Reading a nanobody interface on a subtilisin inhibitor domain

The target is a subtilisin inhibitor domain-containing protein from Actinomycetes: MSVRTTVVVATAAALTVLPMAPAGADEPGQGRLFLTVSGVQDTWIRGLQLACPGPGHHPHAGEACASLARAHGDPGALTGDRHLCTREYDPVTASADGTWHGRVVNWRKTFPNACALESATGRVFQF

The starting binder is a nanobody: QVQLVESGGGVVQPGRSLRLSCAASGFTGSIRFVGWYRQAPGKQRELVASIFIIFGRINYADSVKGRFTISRDNSKNTMYLQMNSLKPEDTAVYYCATLAPEPGTLLFIFHWGQGTQVTVSS

In silico complex, binder last:
């Protein structure tokens, strides 16, 4: 008695469409944020492109990237040293726009002065 | 070297319209902010209208809302200020400004044009 072993090779031709990263999209583990700080009525604006990781000219890039990583790329979840500030009213507005590990970041907040911005966000907007 | 050139200013009667243009050149990357500012004699320069380009966020001064419209031509590095229903209090030198990359860095700095005079008088 011969044993018939029937091997059914089901060849599923799955068209695997590998996702193409969009132009300017981050790799996994990459953050790219355009950071701004501005005064009342945008009468002055500073801006900087931050790459995490990557080459950059942020004076505190390592600390800024580490702080953003702890906050999972959410600038609203940043922590500075929570130091006390004067009650001087000289408002500044900080913004962050770009991507963090593939997620869109679009954040803006006004602080009563530059000290309050630093107290809340650490080194991220110190450029 | 970054250059901003305003045009389209002039003398007009109240209730009329003008269109200002600002041509930007001499930079090596993408502009991130465009704005129109104005300065009347004896006053501080004030924001009139602005665009944060990445997300298209537009701001207007309260005194111009509903009368002025800021826009830009993405293909020409040119921005515009359409000024309708002009009033004598709109008389000022109008400046355009941009946030553009500084060569050799990732830092973006604020650049000003030379200004164009707008005079609204009877």
């Amino acid at each position: 008695m011969s044993v018939r072993t029937t091997v059914v090779v089901a060849t599923a031709a799955a068209l695997t469409v590998l996702p193409m990263a969009p132009a300017g999209a981050d790799e996994p583990g990459q953050g790219r944020l355009f950071l701004t700080v501005s005064g009342v009525q945008d009468t002055w604006i500073r801006g900087l492109q931050l790459a995490c990781p990557g080459p950059g000219h942020h004076p505190h890039a390592g600390e800024a990237c580490a702080s953003l990583a702890r906050a999972h790329g959410d600038p609203g979840a940043l922590t500075g040293d929570r130091h006390l500030c004067t009650r001087e009213y000289d408002p500044v507005t900080a913004s962050a726009d770009g991507t963090w590990h593939g997620r869109v970041v679009n954040w803006r907040k006004t602080f009563p002065n530059a000290c309050a911005l630093e107290s809340a966000t650490g080194r991220v907007f110190q450029f | 070297q970054v250059q901003l050139v305003e045009s389209g200013g002039g003398v007009v009667q109240p209730g009329r319209s003008l269109r200002l243009s600002c041509a930007a050149s001499g930079f090596t990357g993408s502009i991130r902010f465009v704005g129109w500012y104005r300065q009347a004699p004896g006053k501080q320069r004030e924001l009139v209208a602005s665009i944060f380009i990445i997300f298209g966020r537009i701001n207007y001064a309260d005194s111009v809302k509903g009368r002025f419209t800021i826009s830009r031509d993405n293909s020409k590095n040119t921005m515009y200020l359409q000024m309708n229903s002009l009033k004598p209090e709109d008389t000022a030198v109008y400046y355009c400004a941009t946030l553009a990359p500084e060569p050799g860095t990732l830092l973006f700095i604020f650049h000003w044009g030379q200004g164009t005079q707008v005079t609204v008088s009877s």

Residues are numbered sequentially along each chain, not by an antibody scheme. All structures and binding outcomes here are computed, and none is measured.

The site spans several target strands and nearby loops. The nanobody's binding loops, CDR1, CDR2 and CDR3, gather around the target's hydrophobic Phe34 and Ile45, while its framework meets target Gln41 and Asp42. Each candidate is made from and compared with the baseline, the best design so far.

Q: What does the swap L99N do in CDR3?

A: It is predicted to impair binding greatly. Binder Leu99 rests against target Phe34 and Ile45, and with asparagine no reliable complex emerges. A polar amide probably suits this greasy patch poorly. The starting design remains the baseline.

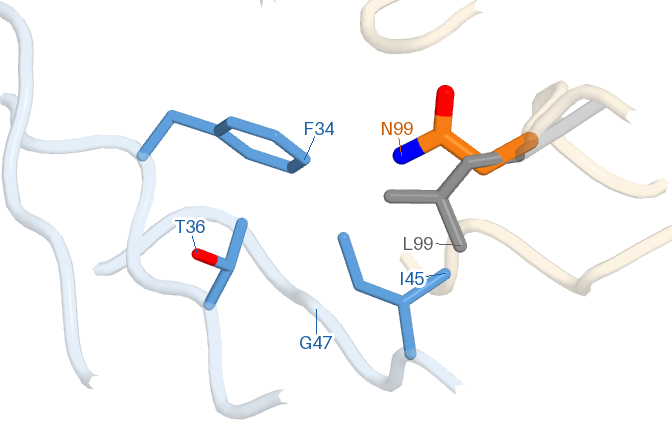
L99N is shown with the old side chain in gray, the new one in orange, and target Phe34, Thr36, Ile45 and Gly47 in blue. These views use one predicted model apiece and draw its polar contacts as dashes; some don't hold up in repeat predictions, and the text doesn't count them.

Q: How do R32Q in CDR1 and L107H in CDR3 fare together?

A: The pair is predicted to impair binding and is dropped. Binder Arg32 lies against target Phe34 and hydrogen-bonds to Gln49, whereas binder Leu107 only grazes target Gly47 and Leu48. The candidate's placement is uncertain, and neither swap can be blamed alone.

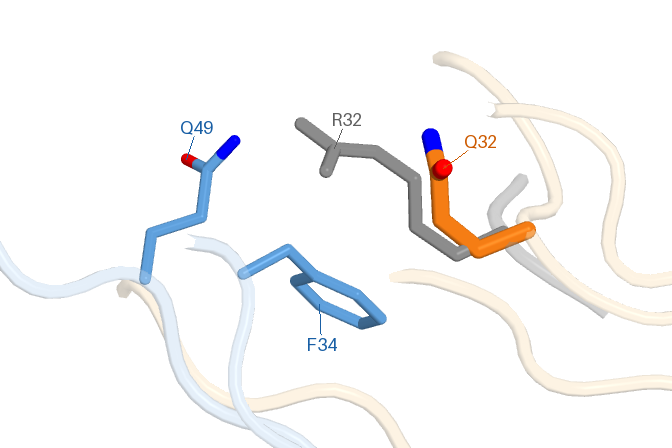
R32Q is shown beside target Phe34 and Gln49.

Q: What about S50D in CDR2?

A: This swap is predicted to impair binding, so serine stays. Binder Ser50 has no consistent target contact and the candidate has no dependable pose, so contacts do not explain the result. Repulsion from target Asp42 is one possibility.

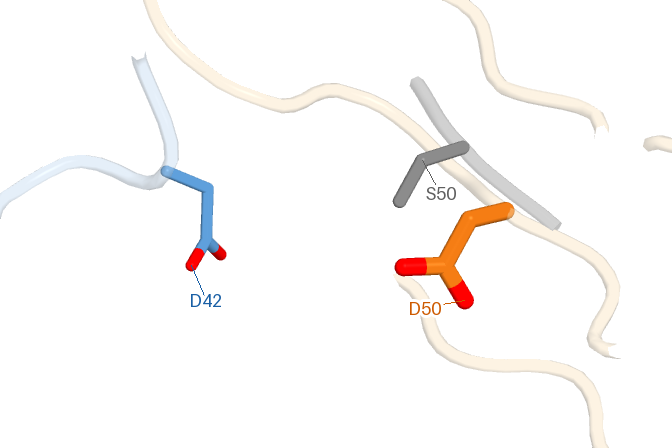
S50D is shown with target Asp42.

Q: What happens with L99V in CDR3?

A: Valine is predicted to impair binding, though less than asparagine, and is set aside. Its contacts cannot be assigned reliably. It remains hydrophobic but is shorter than leucine, so it may cover target Phe34 and Ile45 less well.

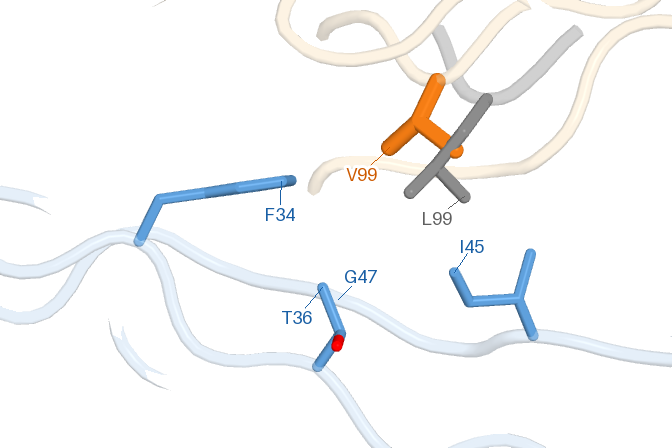
L99V appears with target Phe34, Thr36, Ile45 and Gly47.

Q: How does F52I in CDR2 compare with the baseline?

A: It is predicted to impair binding, and the baseline holds. Binder Phe52 only brushes target Thr36, Asp42 and Ile45. The modelled complex with isoleucine is uncertain, but a smaller side chain plausibly leaves more empty space here.

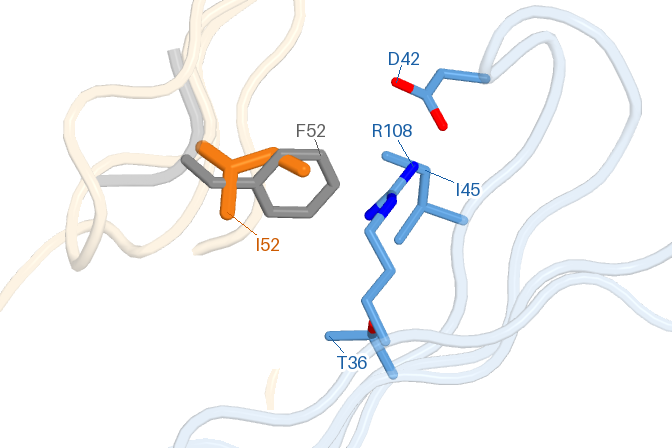
F52I appears with target Thr36, Asp42, Ile45 and Arg108.

Q: What follows from F33Y in CDR1 with L99D in CDR3?

A: Together they are predicted to impair binding severely, and neither is kept. Binder Phe33 and Leu99 both touch target Ile45, and the candidate settles into no trustworthy pose. Burying aspartate's charge is a likely cost, although the added tyrosine hydroxyl could also matter.

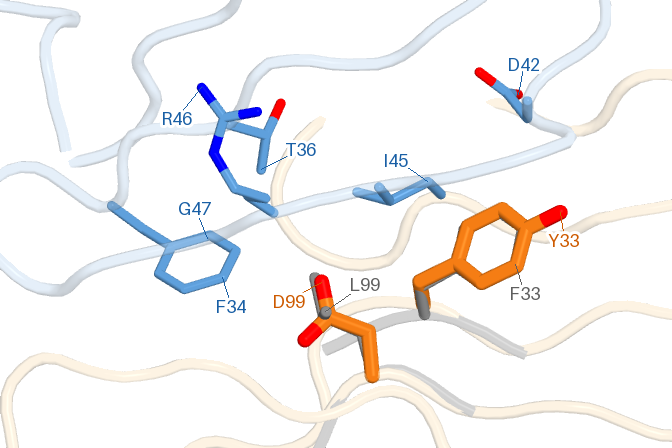
L99D and F33Y are laid onto the earlier design's pose, near target Phe34, Asp42 and Ile45.

Q: And if L99D is paired with F55G in CDR2?

A: This combination is also predicted to impair binding greatly and is discarded. Glycine removes the ring that meets target Asp97, Val104 and Asn106, while aspartate again replaces a hydrophobic contact. No reliable structure results, and the two effects cannot be separated.

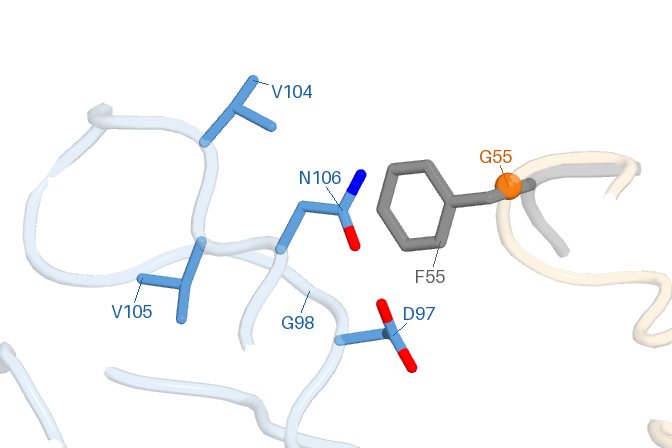
F55G is laid onto the earlier design's pose, near target Asp97, Val104 and Asn106.

Q: What does F52W do in CDR2?

A: Tryptophan is predicted to improve binding and enters the baseline. Where phenylalanine hardly reaches the surface, binder Trp52 presses against target Thr36 and Ile45. Elsewhere, binder Tyr37 gains contact with target Thr43, and binder Phe55 loses target Val104. Taken with the isoleucine result, this suggests a gap that a larger ring fills.

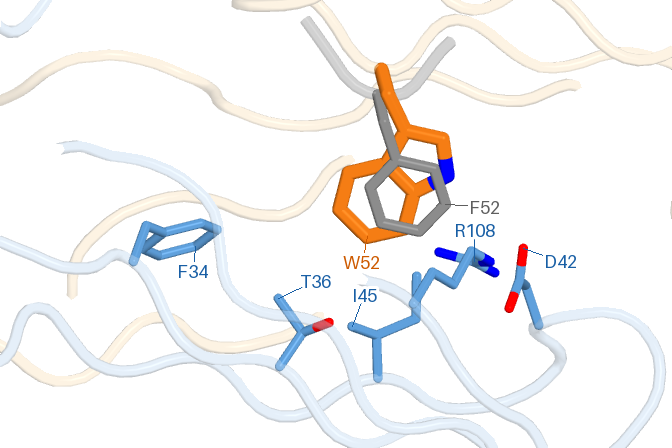
F52W is shown among target Phe34, Thr36, Asp42, Ile45 and Arg108.

Q: How does R32F in CDR1 fare?

A: It is predicted to impair binding, so arginine stays. Phenylalanine preserves the contact with target Phe34 but cannot make the hydrogen bond to Gln49. Arginine seems useful for both its long hydrocarbon stem and its polar tip.

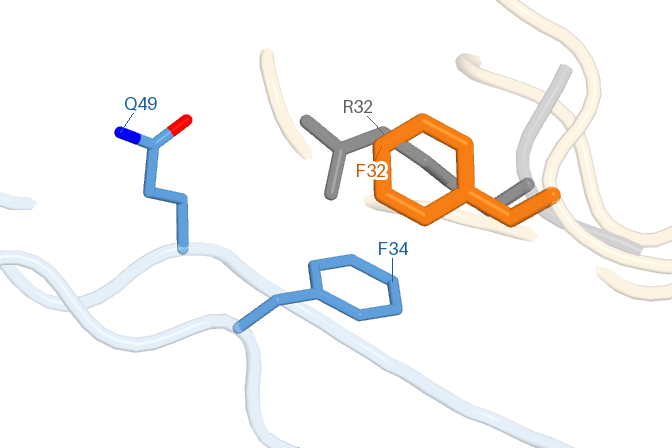
R32F is shown beside target Phe34 and Gln49.

Q: What is the effect of L99W in CDR3?

A: The swap is predicted to impair binding sharply and is not kept. The candidate cannot be placed with confidence. Tryptophan may be too bulky for leucine's place against target Phe34 and Ile45, so size appears to matter along with hydrophobicity.

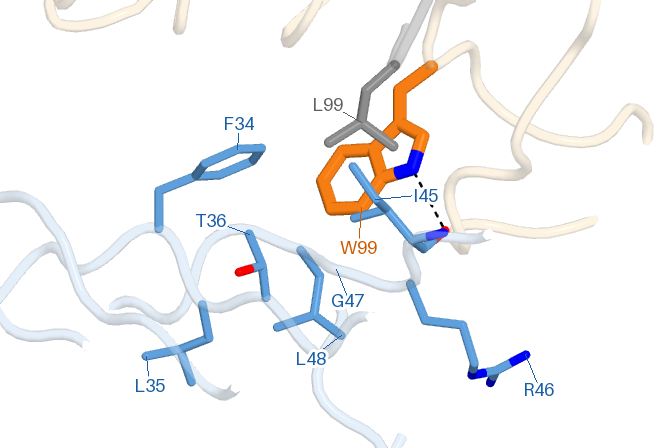
L99W appears with target residues including Phe34, Thr36, Ile45 and Gly47.

Q: What about F110L in CDR3?

A: Leucine is predicted to improve binding greatly, giving a new baseline. Both side chains touch target Trp44 and Ile45, so the local contacts do not explain the gain. Elsewhere, binder Arg32 forms a salt bridge with target Asp97, and binder Trp52 trades target Thr36 for Asp42 and Arg108. The smaller residue may let the whole nanobody sit better.

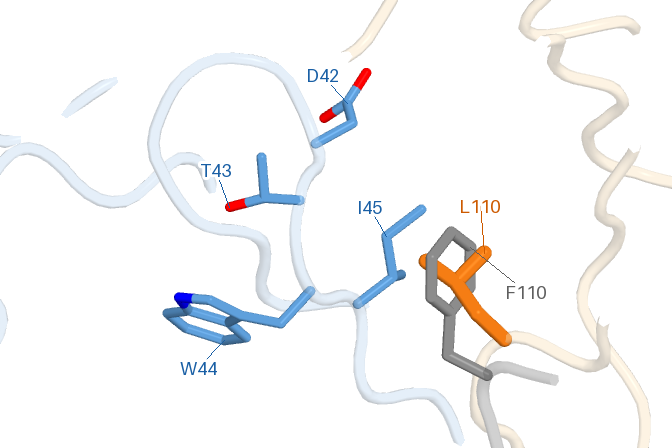
F110L is shown with target Asp42, Thr43, Trp44 and Ile45.

Q: How does L106I in CDR3 compare?

A: Predicted binding is essentially unchanged, and the baseline keeps leucine. Either isomer leans on target His57, which fits their similar chemistry. Binder Phe55 picks up target Trp107 and Arg108 without evident benefit.

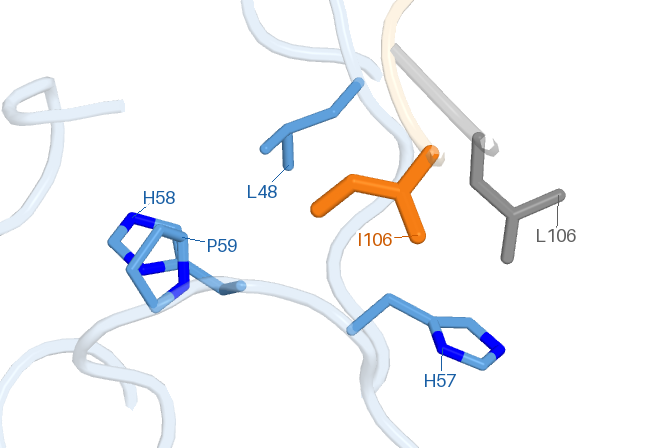
L106I is shown with target Leu48, His57, His58 and Pro59.

Q: What happens when F55T in CDR2 accompanies L106D in CDR3?

A: The pair is predicted to improve binding, and both swaps join the baseline. Binder Phe55 touches target Ser95, Asp97 and Asn106, of which threonine retains only Asp97. Binder Asp106 stays against target His57 and adds a hydrogen bond that leucine's side chain cannot make.

Other contacts shift too. Binder Arg32 exchanges its salt bridge for a hydrogen bond to target Gln49, the backbone of binder Leu47 bonds to target Gln41, and binder Trp52 leaves target Asp42 and regains Thr36. Polar side chains may suit the polar surroundings of the two swapped positions, but neither swap can take the credit alone.

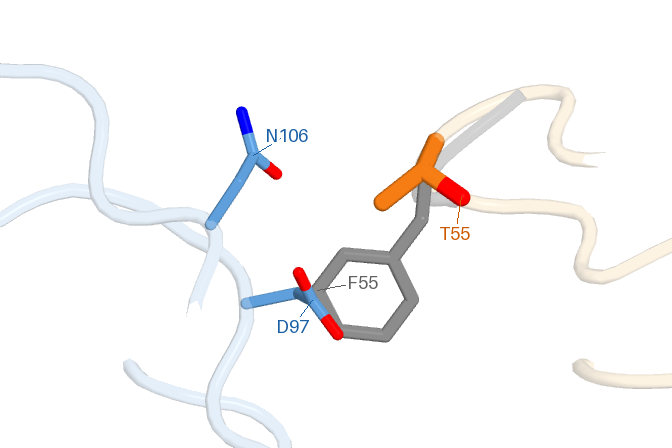
F55T is shown near target Asp97 and Asn106, with the old binder laid onto the new pose.

Q: How do R32W in CDR1 and L99Y in CDR3 fare together?

A: They are predicted to impair binding heavily and are dropped. Both original residues touch target Phe34, and no credible pose remains with two large rings in their place. Crowding and loss of the bond to target Gln49 would fit the earlier single swaps, though each share is unknown.

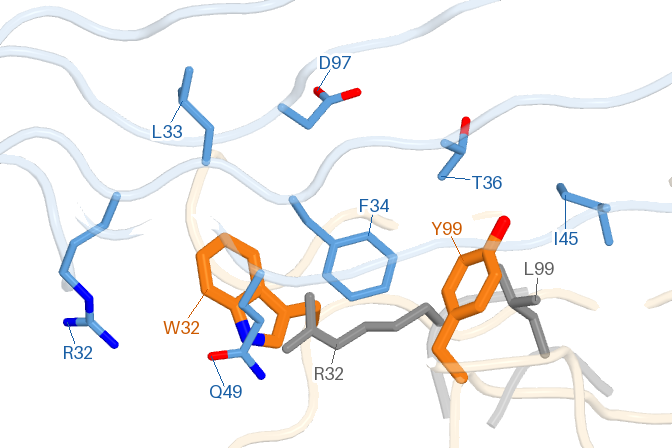
Binder swaps L99Y and R32W appear with target residues including Phe34, Ile45, Gln49 and Asp97.

Q: What does L110Y do in CDR3?

A: Tyrosine is predicted to impair binding greatly, so leucine stays. It still meets target Trp44 and Ile45 and even hydrogen-bonds to the backbone of Asp42. Binder Phe33 and Trp52 also gain contact with target Asp42, while binder Leu47 loses its bond to target Gln41. These contacts hardly explain so large a loss, but phenylalanine also trails leucine, suggesting that an aromatic ring fits poorly here.

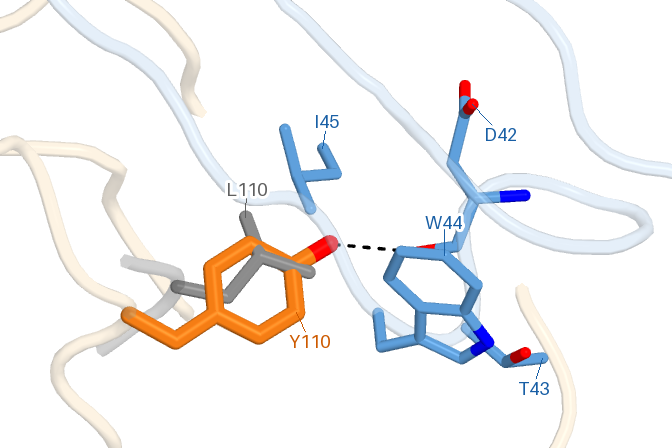
L110Y is shown with target Asp42, Thr43, Trp44 and Ile45.

The best design carries F52W, F55T, L106D and F110L. Its interface is modelled with confidence, and together the swaps are predicted to improve binding greatly over the start.

Its sequence is: QVQLVESGGGVVQPGRSLRLSCAASGFTGSIRFVGWYRQAPGKQRELVASIWIITGRINYADSVKGRFTISRDNSKNTMYLQMNSLKPEDTAVYYCATLAPEPGTDLFILHWGQGTQVTVSS

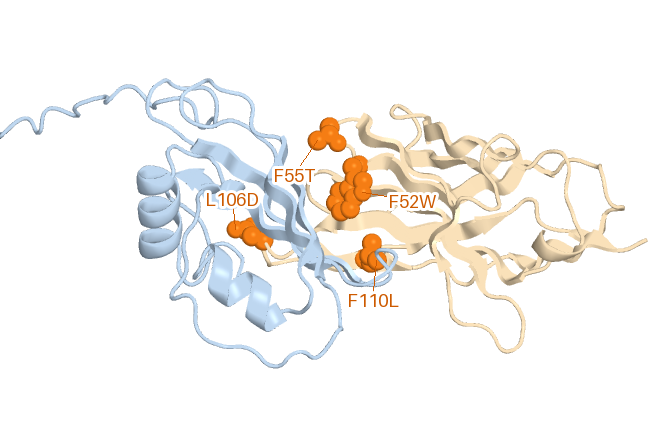
The final complex shows the target in pale blue and the binder in pale orange, with side chains that differ from the start as orange spheres.

The predictions favor a binder that covers target Phe34 and Ile45 with hydrophobic side chains of well-matched size: leucine at binder positions 99 and 110, and the larger tryptophan at 52. Binder Phe33, Ile54 and Phe108 complete this cover, with Phe108 also bonding backbone to backbone with target Gly47, though none of them is varied alone.

Around that core, the predictions favor binder Arg32 reaching target Gln49 and, as a pair, binder Thr55 and Asp106 beside target Asp97 and His57. In the binder, they argue against polar, shorter or bulkier residues at 99, phenylalanine or tyrosine at 110, isoleucine at 52, phenylalanine at 32 and aspartate at 50.